# Antibody mutations against an Acinetobacter addiction module antidote protein

Target, the Acinetobacter addiction module antidote protein: MNKFDESKYINDEDSLLDYLEAIFEEADNDQNIILSGLSEVSKSIGIKKISEKTQLDRTHLYRAIKEDSNPTLSTFLKILDSLDLSLRVTRK

Starting antibody Fv, numbered sequentially along each chain: VH: QVQLVQSGAEVKKPGSSVKVSCKASGYTFTDYQMNWVRQAPGQGLEWMGWIFPEDSDTYYNPKFKGRVTITADKSTSTAYMELSSLRSEDTAVYYCARLDNLHYEHYWGQGTTVTVSS VL: DIVMTQSPDSLAVSLGERATINCRSSQSLEDSDGDNNLEWYQQKPGQPPKLLIYKASTRFSGVPDRFSGSGSGTDFTLTISSLQAEDVAVYYCFHDDDLPPTFGGGTKVEIK

This is the structural model for those sequences.
Amino acid sequence: MNKFDESKYINDEDSLLDYLEAIFEEADNDQNIILSGLSEVSKSIGIKKISEKTQLDRTHLYRAIKEDSNPTLSTFLKILDSLDLSLRVTRK
Amino acid sequence: QVQLVQSGAEVKKPGSSVKVSCKASGYTFTDYQMNWVRQAPGQGLEWMGWIFPEDSDTYYNPKFKGRVTITADKSTSTAYMELSSLRSEDTAVYYCARLDNLHYEHYWGQGTTVTVSS
Amino acid sequence: DIVMTQSPDSLAVSLGERATINCRSSQSLEDSDGDNNLEWYQQKPGQPPKLLIYKASTRFSGVPDRFSGSGSGTDFTLTISSLQAEDVAVYYCFHDDDLPPTFGGGTKVEIK
């Protein structure tokens, strides 16, 4: 029995996180670009899953990641942590 | 033993303002949004707005057109709702409520009757 | 705004008989996980509302099994299979999955 493309399936979540890393790298600290990318990836992974990991209900999460939002640093970091991501500072 | 305890009944004249308090206990106040809902006599429930106490971020029902202001004091675990330019149709019971959609453990204050009369 | 329309506005039912309350939303309340994010509240005179049903069909803890919720998408029903005297109340549907959260207009249930 031929398998579906395992490399693509195995990397679907990893591909989303790689995409988010690329967005963060290219955003040059533009908050709207960063939050838009976070929104796209969060919705693809599942808002319900992130809600459970962060203990923020869906209303809080949608408000935090919507266009032109300004979430607290605490909320932003909780979302990254739920995706198994952390911040690192690099020099330009 | 979550509790939401609201301030007492108020009688106000048209054109004035009212500020209702809601003191939360039994949970981490900053972890949940706080909602305000009112109910005019013999009428249905009307959602007014919410606040996220962690950052004081708010959203208001456009029906109130800037007459409502919701605030929170983290040090006292107390939310406030102020309604300005009062009219007779603002006579209602005003509730605070924790209405999360993660665990659905909902809690309501006892209600505060606000009467607006000449 | 999502408009929540309840019917009927009021209904009178004999003790032990079935009461049926309908709620229609102006757009689907079904999320990408297949959950229908609709809630039902009961409010007795002089009391704040109490949650009965969440996610359209899940009874909240302590709610008697004579209360059941059904429906999906835009059409939802609360059923009280055998009305009791203590069920005299106003019933509201509610959503908070989009801004602003909204209640239905309510359905008053009385003993015939």

All structures and binding effects described here were computed, and however plausible, none was measured.

1. Light-chain Asp33 to Glu, Asp96 to Thr and Asp97 to Glu together were predicted to bind far worse than the starting design. Asp97 had formed a salt bridge with target Arg58, while Asp33 and Asp96 only grazed target Lys48 and Thr59. The mutant could not be placed reliably, and no single mutation could be blamed.

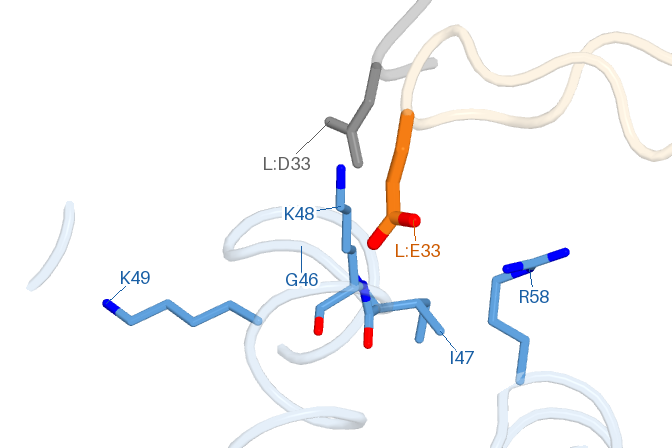
Light-chain Asp33 to Glu, overlaid on the earlier pose near target Lys48 and Arg58, with the old side chain gray, the new one orange and target residues blue. Only one of the repeated predictions is pictured each time, with dashes for its possible hydrogen bonds; the description keeps to bonds found in a majority of the models.

2. Heavy-chain Tyr32 to His was predicted to bind better and became the incumbent. Neither side chain at this CDR-H1 position made lasting contact with the target, so the effect was probably indirect. Heavy-chain Trp50, Phe52 and Asp55 gained contacts with target His60, Leu56 and Thr72, respectively, though heavy-chain Gln33 and Asn101 lost hydrogen bonds.

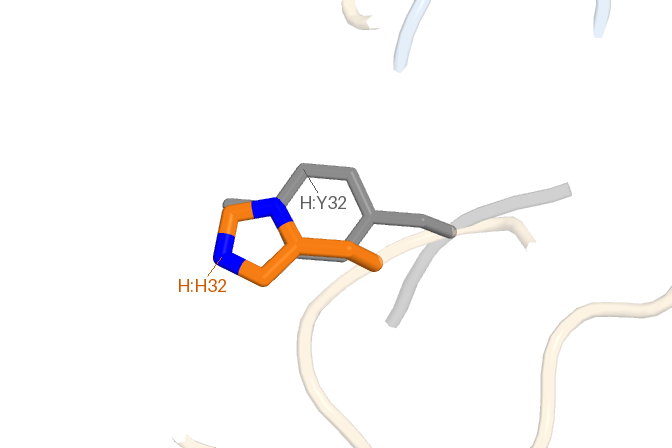
Heavy-chain Tyr32 to His, with no target residue near enough to draw.

3. Heavy-chain Trp50 to Thr and Asn101 to Asp, with light-chain Asp33 to Tyr, gave a design predicted to bind far worse than the incumbent. The pose shifted. Thr50 hydrogen-bonded to target Arg63 but lost the indole's packing against it and His60. Asp101 bonded to target Thr59 but brought negative charge beside target Asp57, and Tyr33 lost a hydrogen bond to the target Lys48 backbone. Any of these could have contributed.

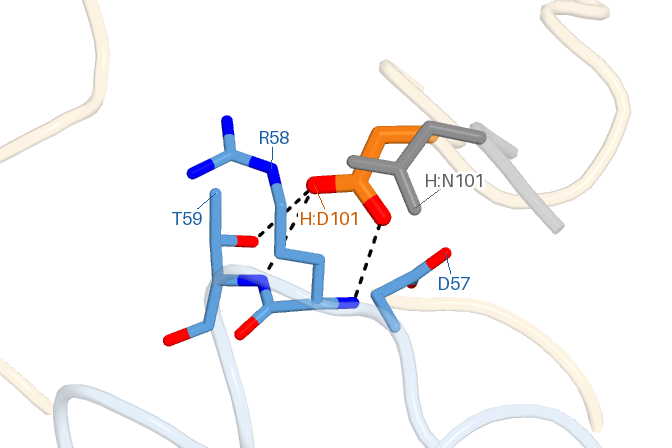
Heavy-chain Asn101 to Asp, with target Asp57, Arg58 and Thr59.

4. With heavy-chain Asp57 to Ser alone, predicted binding was far worse. This CDR-H2 aspartate had paired with target Arg63 and rested against Thr72. No dependable pose emerged for the shorter, neutral serine, suggesting that the salt bridge was an anchor.

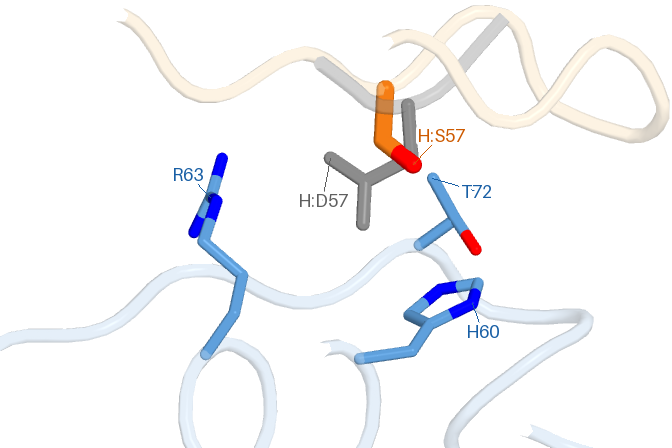
Heavy-chain Asp57 to Ser, overlaid on the earlier pose beside target His60, Arg63 and Thr72.

5. Heavy-chain Gln33 to Ser, Phe52 to Leu and Asp57 to Ser were together predicted to bind far worse. The pose was again uncertain. The mutations removed the ring lying against target Leu56 and His60 along with the charge facing Arg63. Since Ser57 alone had been so costly, little could be learned about the other two.

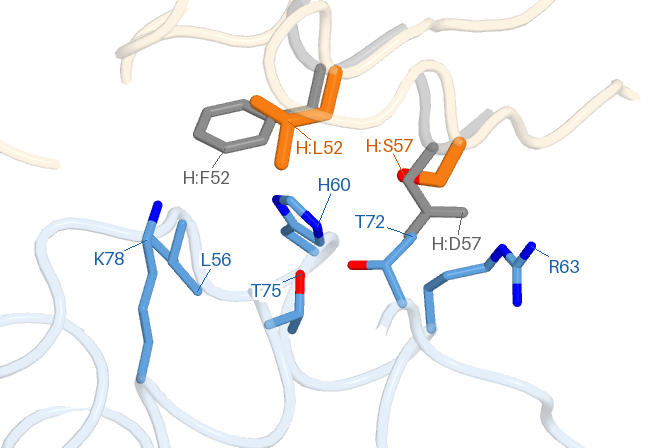
Heavy-chain Phe52 to Leu and Asp57 to Ser, overlaid on the earlier pose near target Leu56, His60 and Arg63.

6. The next design combined heavy-chain Gln33 to Glu and Trp50 to Tyr with light-chain Asp33 to Leu, and was predicted to bind far worse. It had no trustworthy placement. Possible causes included a new negative charge near target Asp57, a smaller ring against target His60 and Arg63, and a leucine side chain unable to hydrogen-bond to target Lys48.

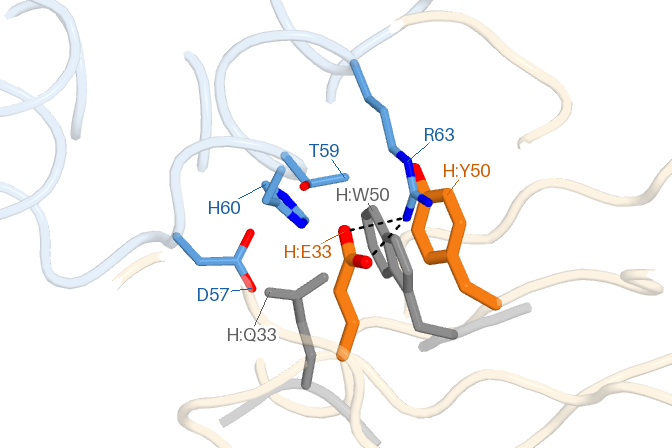
Heavy-chain Gln33 to Glu and Trp50 to Tyr, with target Asp57, Thr59, His60 and Arg63.

7. Heavy-chain Asp55 to Asn left predicted binding about the same, and the incumbent stayed. The amide kept this CDR-H2 residue's hydrogen bonds to target Thr72 and Thr75 and added one to Ser74. These hydroxyl-bearing residues apparently accepted a small polar partner with or without a charge.

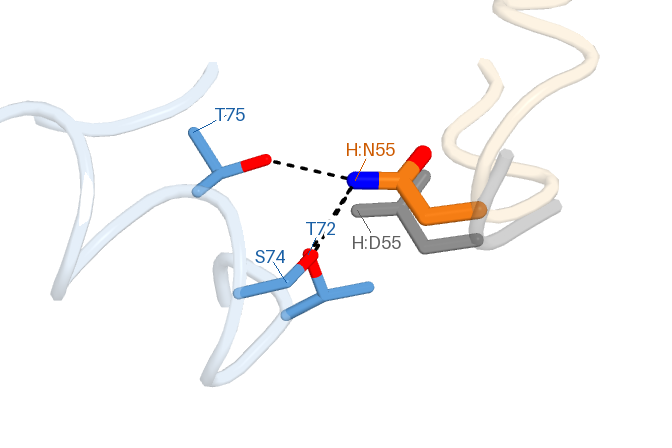
Heavy-chain Asp55 to Asn, with target Thr72, Ser74 and Thr75.

8. Heavy-chain Trp50 to His was predicted to bind worse. Where the indole had lain against target His60 and Arg63, the smaller imidazole only brushed Thr59 and Arg63. The pose moved, and heavy-chain Glu54 lost its salt bridge to target Lys78. The broad ring probably helped seat CDR-H2.

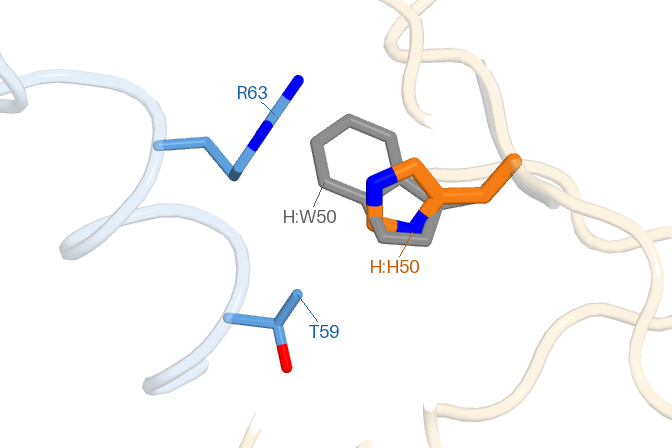
Heavy-chain Trp50 to His near target Thr59 and Arg63, with the old binder overlaid on the new pose.

9. Light-chain Asp33 to Tyr, this time alone, was predicted to bind far worse. The CDR-L1 aspartate had nestled against target Lys48 and hydrogen-bonded to its backbone, whereas the mutant had no reliable pose. A compact acid probably suited this spot better than a bulky ring, and this mutation could by itself have accounted for design 3.

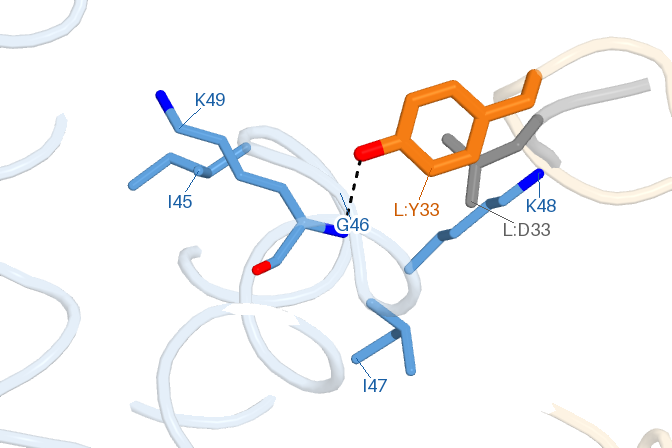
Light-chain Asp33 to Tyr, with target Ile45 through Lys49.

10. For heavy-chain Asp55 to Leu, the prediction was far worse binding. No convincing pose was found. Leucine is similar in shape to aspartate and asparagine but cannot make their side-chain hydrogen bonds to target Thr72 and Thr75, so polarity seemed to be the requirement.

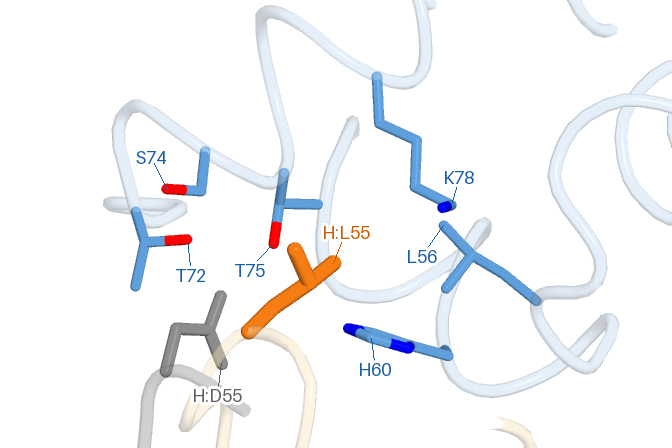
Heavy-chain Asp55 to Leu, near target Thr72, Ser74 and Thr75.

11. Heavy-chain Asp100 to Trp and Asn101 to Thr, plus light-chain Asp31 to Tyr, were predicted to bind far worse. Asn101 in CDR-H3 had gripped the backbone at target Asp57 and Arg58, with Asp100 near the former and Asp31 skimming the latter. Two large rings and a branched side chain may have crowded this stretch, but the pose was too uncertain to tell.

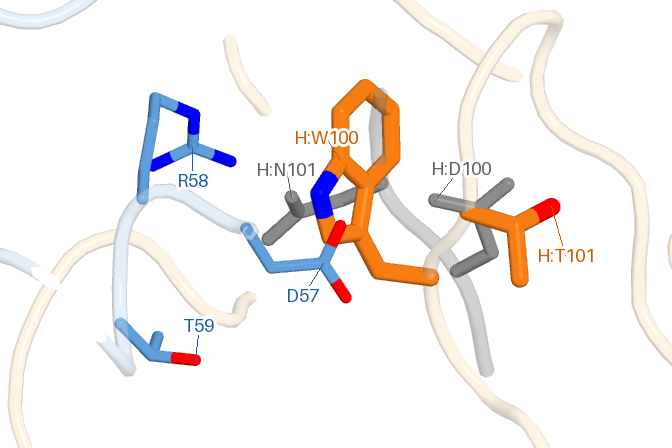
Heavy-chain Asp100 to Trp and Asn101 to Thr, overlaid on the earlier pose beside target Asp57, Arg58 and Thr59.

12. A design carrying heavy-chain Leu102 to Phe and light-chain Asp96 to Glu and Asp97 to Asn was predicted to bind far worse. Leu102 had fitted against target Ser51, Glu52 and Gln55, and in the incumbent it was Asp96 that salt-bridged to target Arg58. Enlarging either could have spoiled the fit, though without a credible pose the cause stayed open.

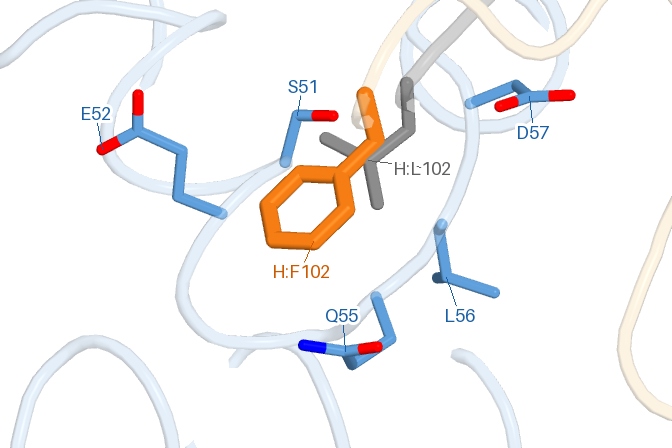
Heavy-chain Leu102 to Phe, near target Ser51, Glu52 and Gln55.

13. Heavy-chain Asn101 to Gln and His103 to Lys, with light-chain Phe60 to Glu, were predicted to bind better, and all three entered the incumbent. Gln101 kept the backbone bonds to target Asp57 and Arg58 and also reached Thr59, packing against it and bonding to its backbone and side chain. Lys103 gave up a hydrogen bond to target Gln55, and light-chain position 60 had no persistent contact either way. The glutamine was the likeliest contributor, but this design did not isolate it.

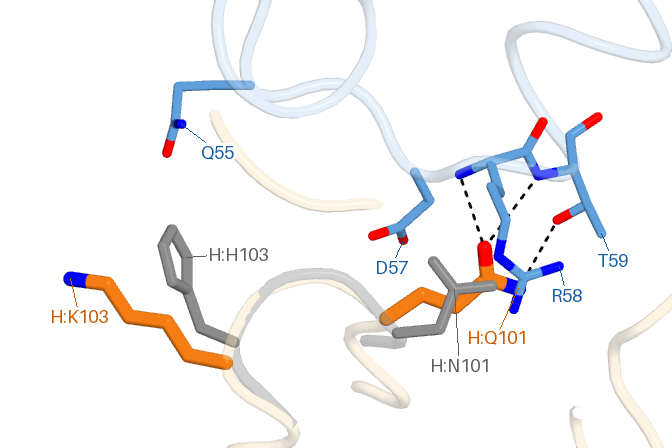
Heavy-chain Asn101 to Gln and His103 to Lys, with target Gln55, Asp57, Arg58 and Thr59.

14. Heavy-chain Phe52 to Tyr was predicted to bind better and was carried forward. The ring stayed against target Leu56 and His60, while the added hydroxyl offered a hydrogen bond to target Lys78, plausibly the source of the gain. Heavy-chain Gln33 also bonded to target His60, although light-chain Asp98 lost a salt bridge to target Lys66.

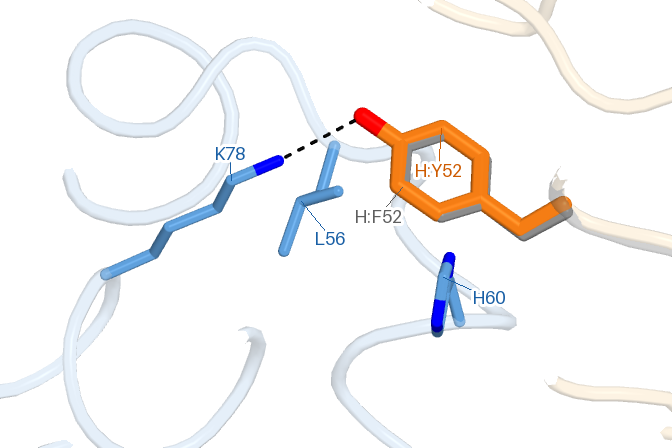
Heavy-chain Phe52 to Tyr, with target Leu56, His60 and Lys78.

15. Predicted binding was worse with heavy-chain Asp100 to Asn. The mutation removed an apparent repulsion from target Asp57, but neighboring Gln101 lost its packing and side-chain bond with target Thr59, and light-chain Asp31 lost its salt bridge to target Arg58. The aspartate may have been holding CDR-H3 in a useful shape.

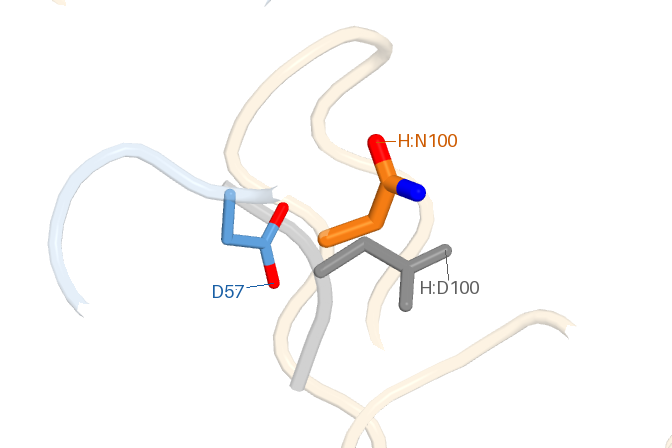
Heavy-chain Asp100 to Asn, with target Asp57.

16. Reverting heavy-chain Gln101 to Asn was predicted to make the antibody bind worse. The shorter amide still held the backbone at target Asp57 and Arg58 but no longer reached Thr59. This isolated a benefit of glutamine, probably from the reach of its extra methylene.

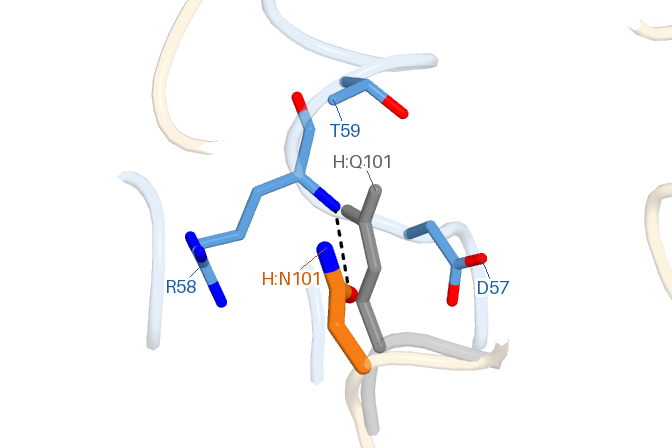
Heavy-chain Gln101 to Asn, with target Asp57, Arg58 and Thr59.

17. Heavy-chain Asp100 to Tyr was predicted to bind worse. Tyrosine removed the like-charge pairing and hydrogen-bonded to target Gln55, yet heavy-chain Gln101 lost its hold on target Thr59. As with asparagine, replacing the aspartate seemed to cost more next door than it gained locally.

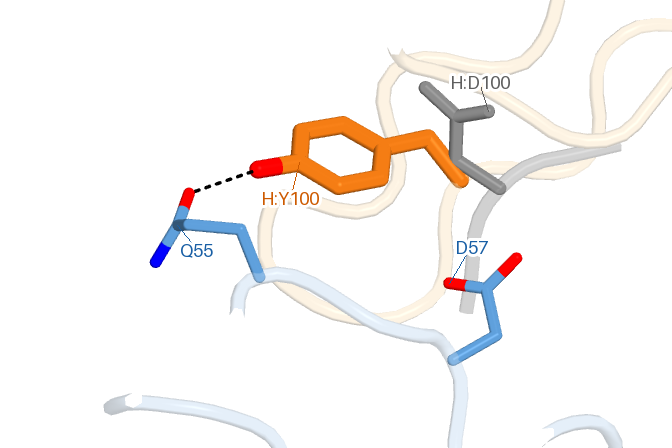
Heavy-chain Asp100 to Tyr, with target Gln55 and Asp57.

Design 14 was the best overall and was predicted to bind far better than the start, with moderate confidence in its modelled interface. It carried heavy-chain Tyr32 to His, Phe52 to Tyr, Asn101 to Gln and His103 to Lys, and light-chain Phe60 to Glu.

Final sequence: VH: QVQLVQSGAEVKKPGSSVKVSCKASGYTFTDHQMNWVRQAPGQGLEWMGWIYPEDSDTYYNPKFKGRVTITADKSTSTAYMELSSLRSEDTAVYYCARLDQLKYEHYWGQGTTVTVSS VL: DIVMTQSPDSLAVSLGERATINCRSSQSLEDSDGDNNLEWYQQKPGQPPKLLIYKASTRESGVPDRFSGSGSGTDFTLTISSLQAEDVAVYYCFHDDDLPPTFGGGTKVEIK

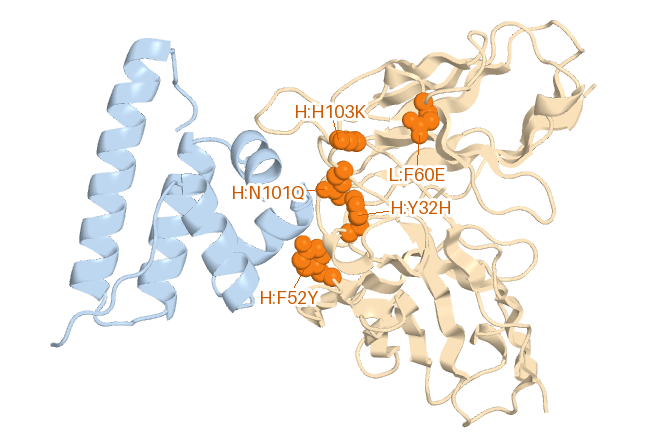
The final complex, with the target pale blue, the binder pale orange and side chains that differ from the start as orange spheres.

The predictions favored broad aromatic rings against target Leu56, His60 and Arg63, supplied by heavy-chain Trp50 and Tyr52, the latter also reaching target Lys78. On the same chain, they favored an acid at 57 for target Arg63, a small polar residue at 55 for target Thr72, and a glutamine at 101 to span target Asp57 to Thr59. Heavy-chain His32 helped without direct contact, and Asp100 was best kept despite the nearby like charge.

Light-chain aspartates served the target's basic residues, with 33 and 35 at Lys48 and 31 and 96 at Arg58, while heavy-chain Leu102 covered target Ser51, Glu52 and Gln55. Of these, only Asp33 was tested alone. The predictions argued against a bulky ring there, and against shrinking heavy-chain Trp50 or Gln101, removing the acid at heavy-chain 57, or putting a hydrophobic side chain at heavy-chain 55.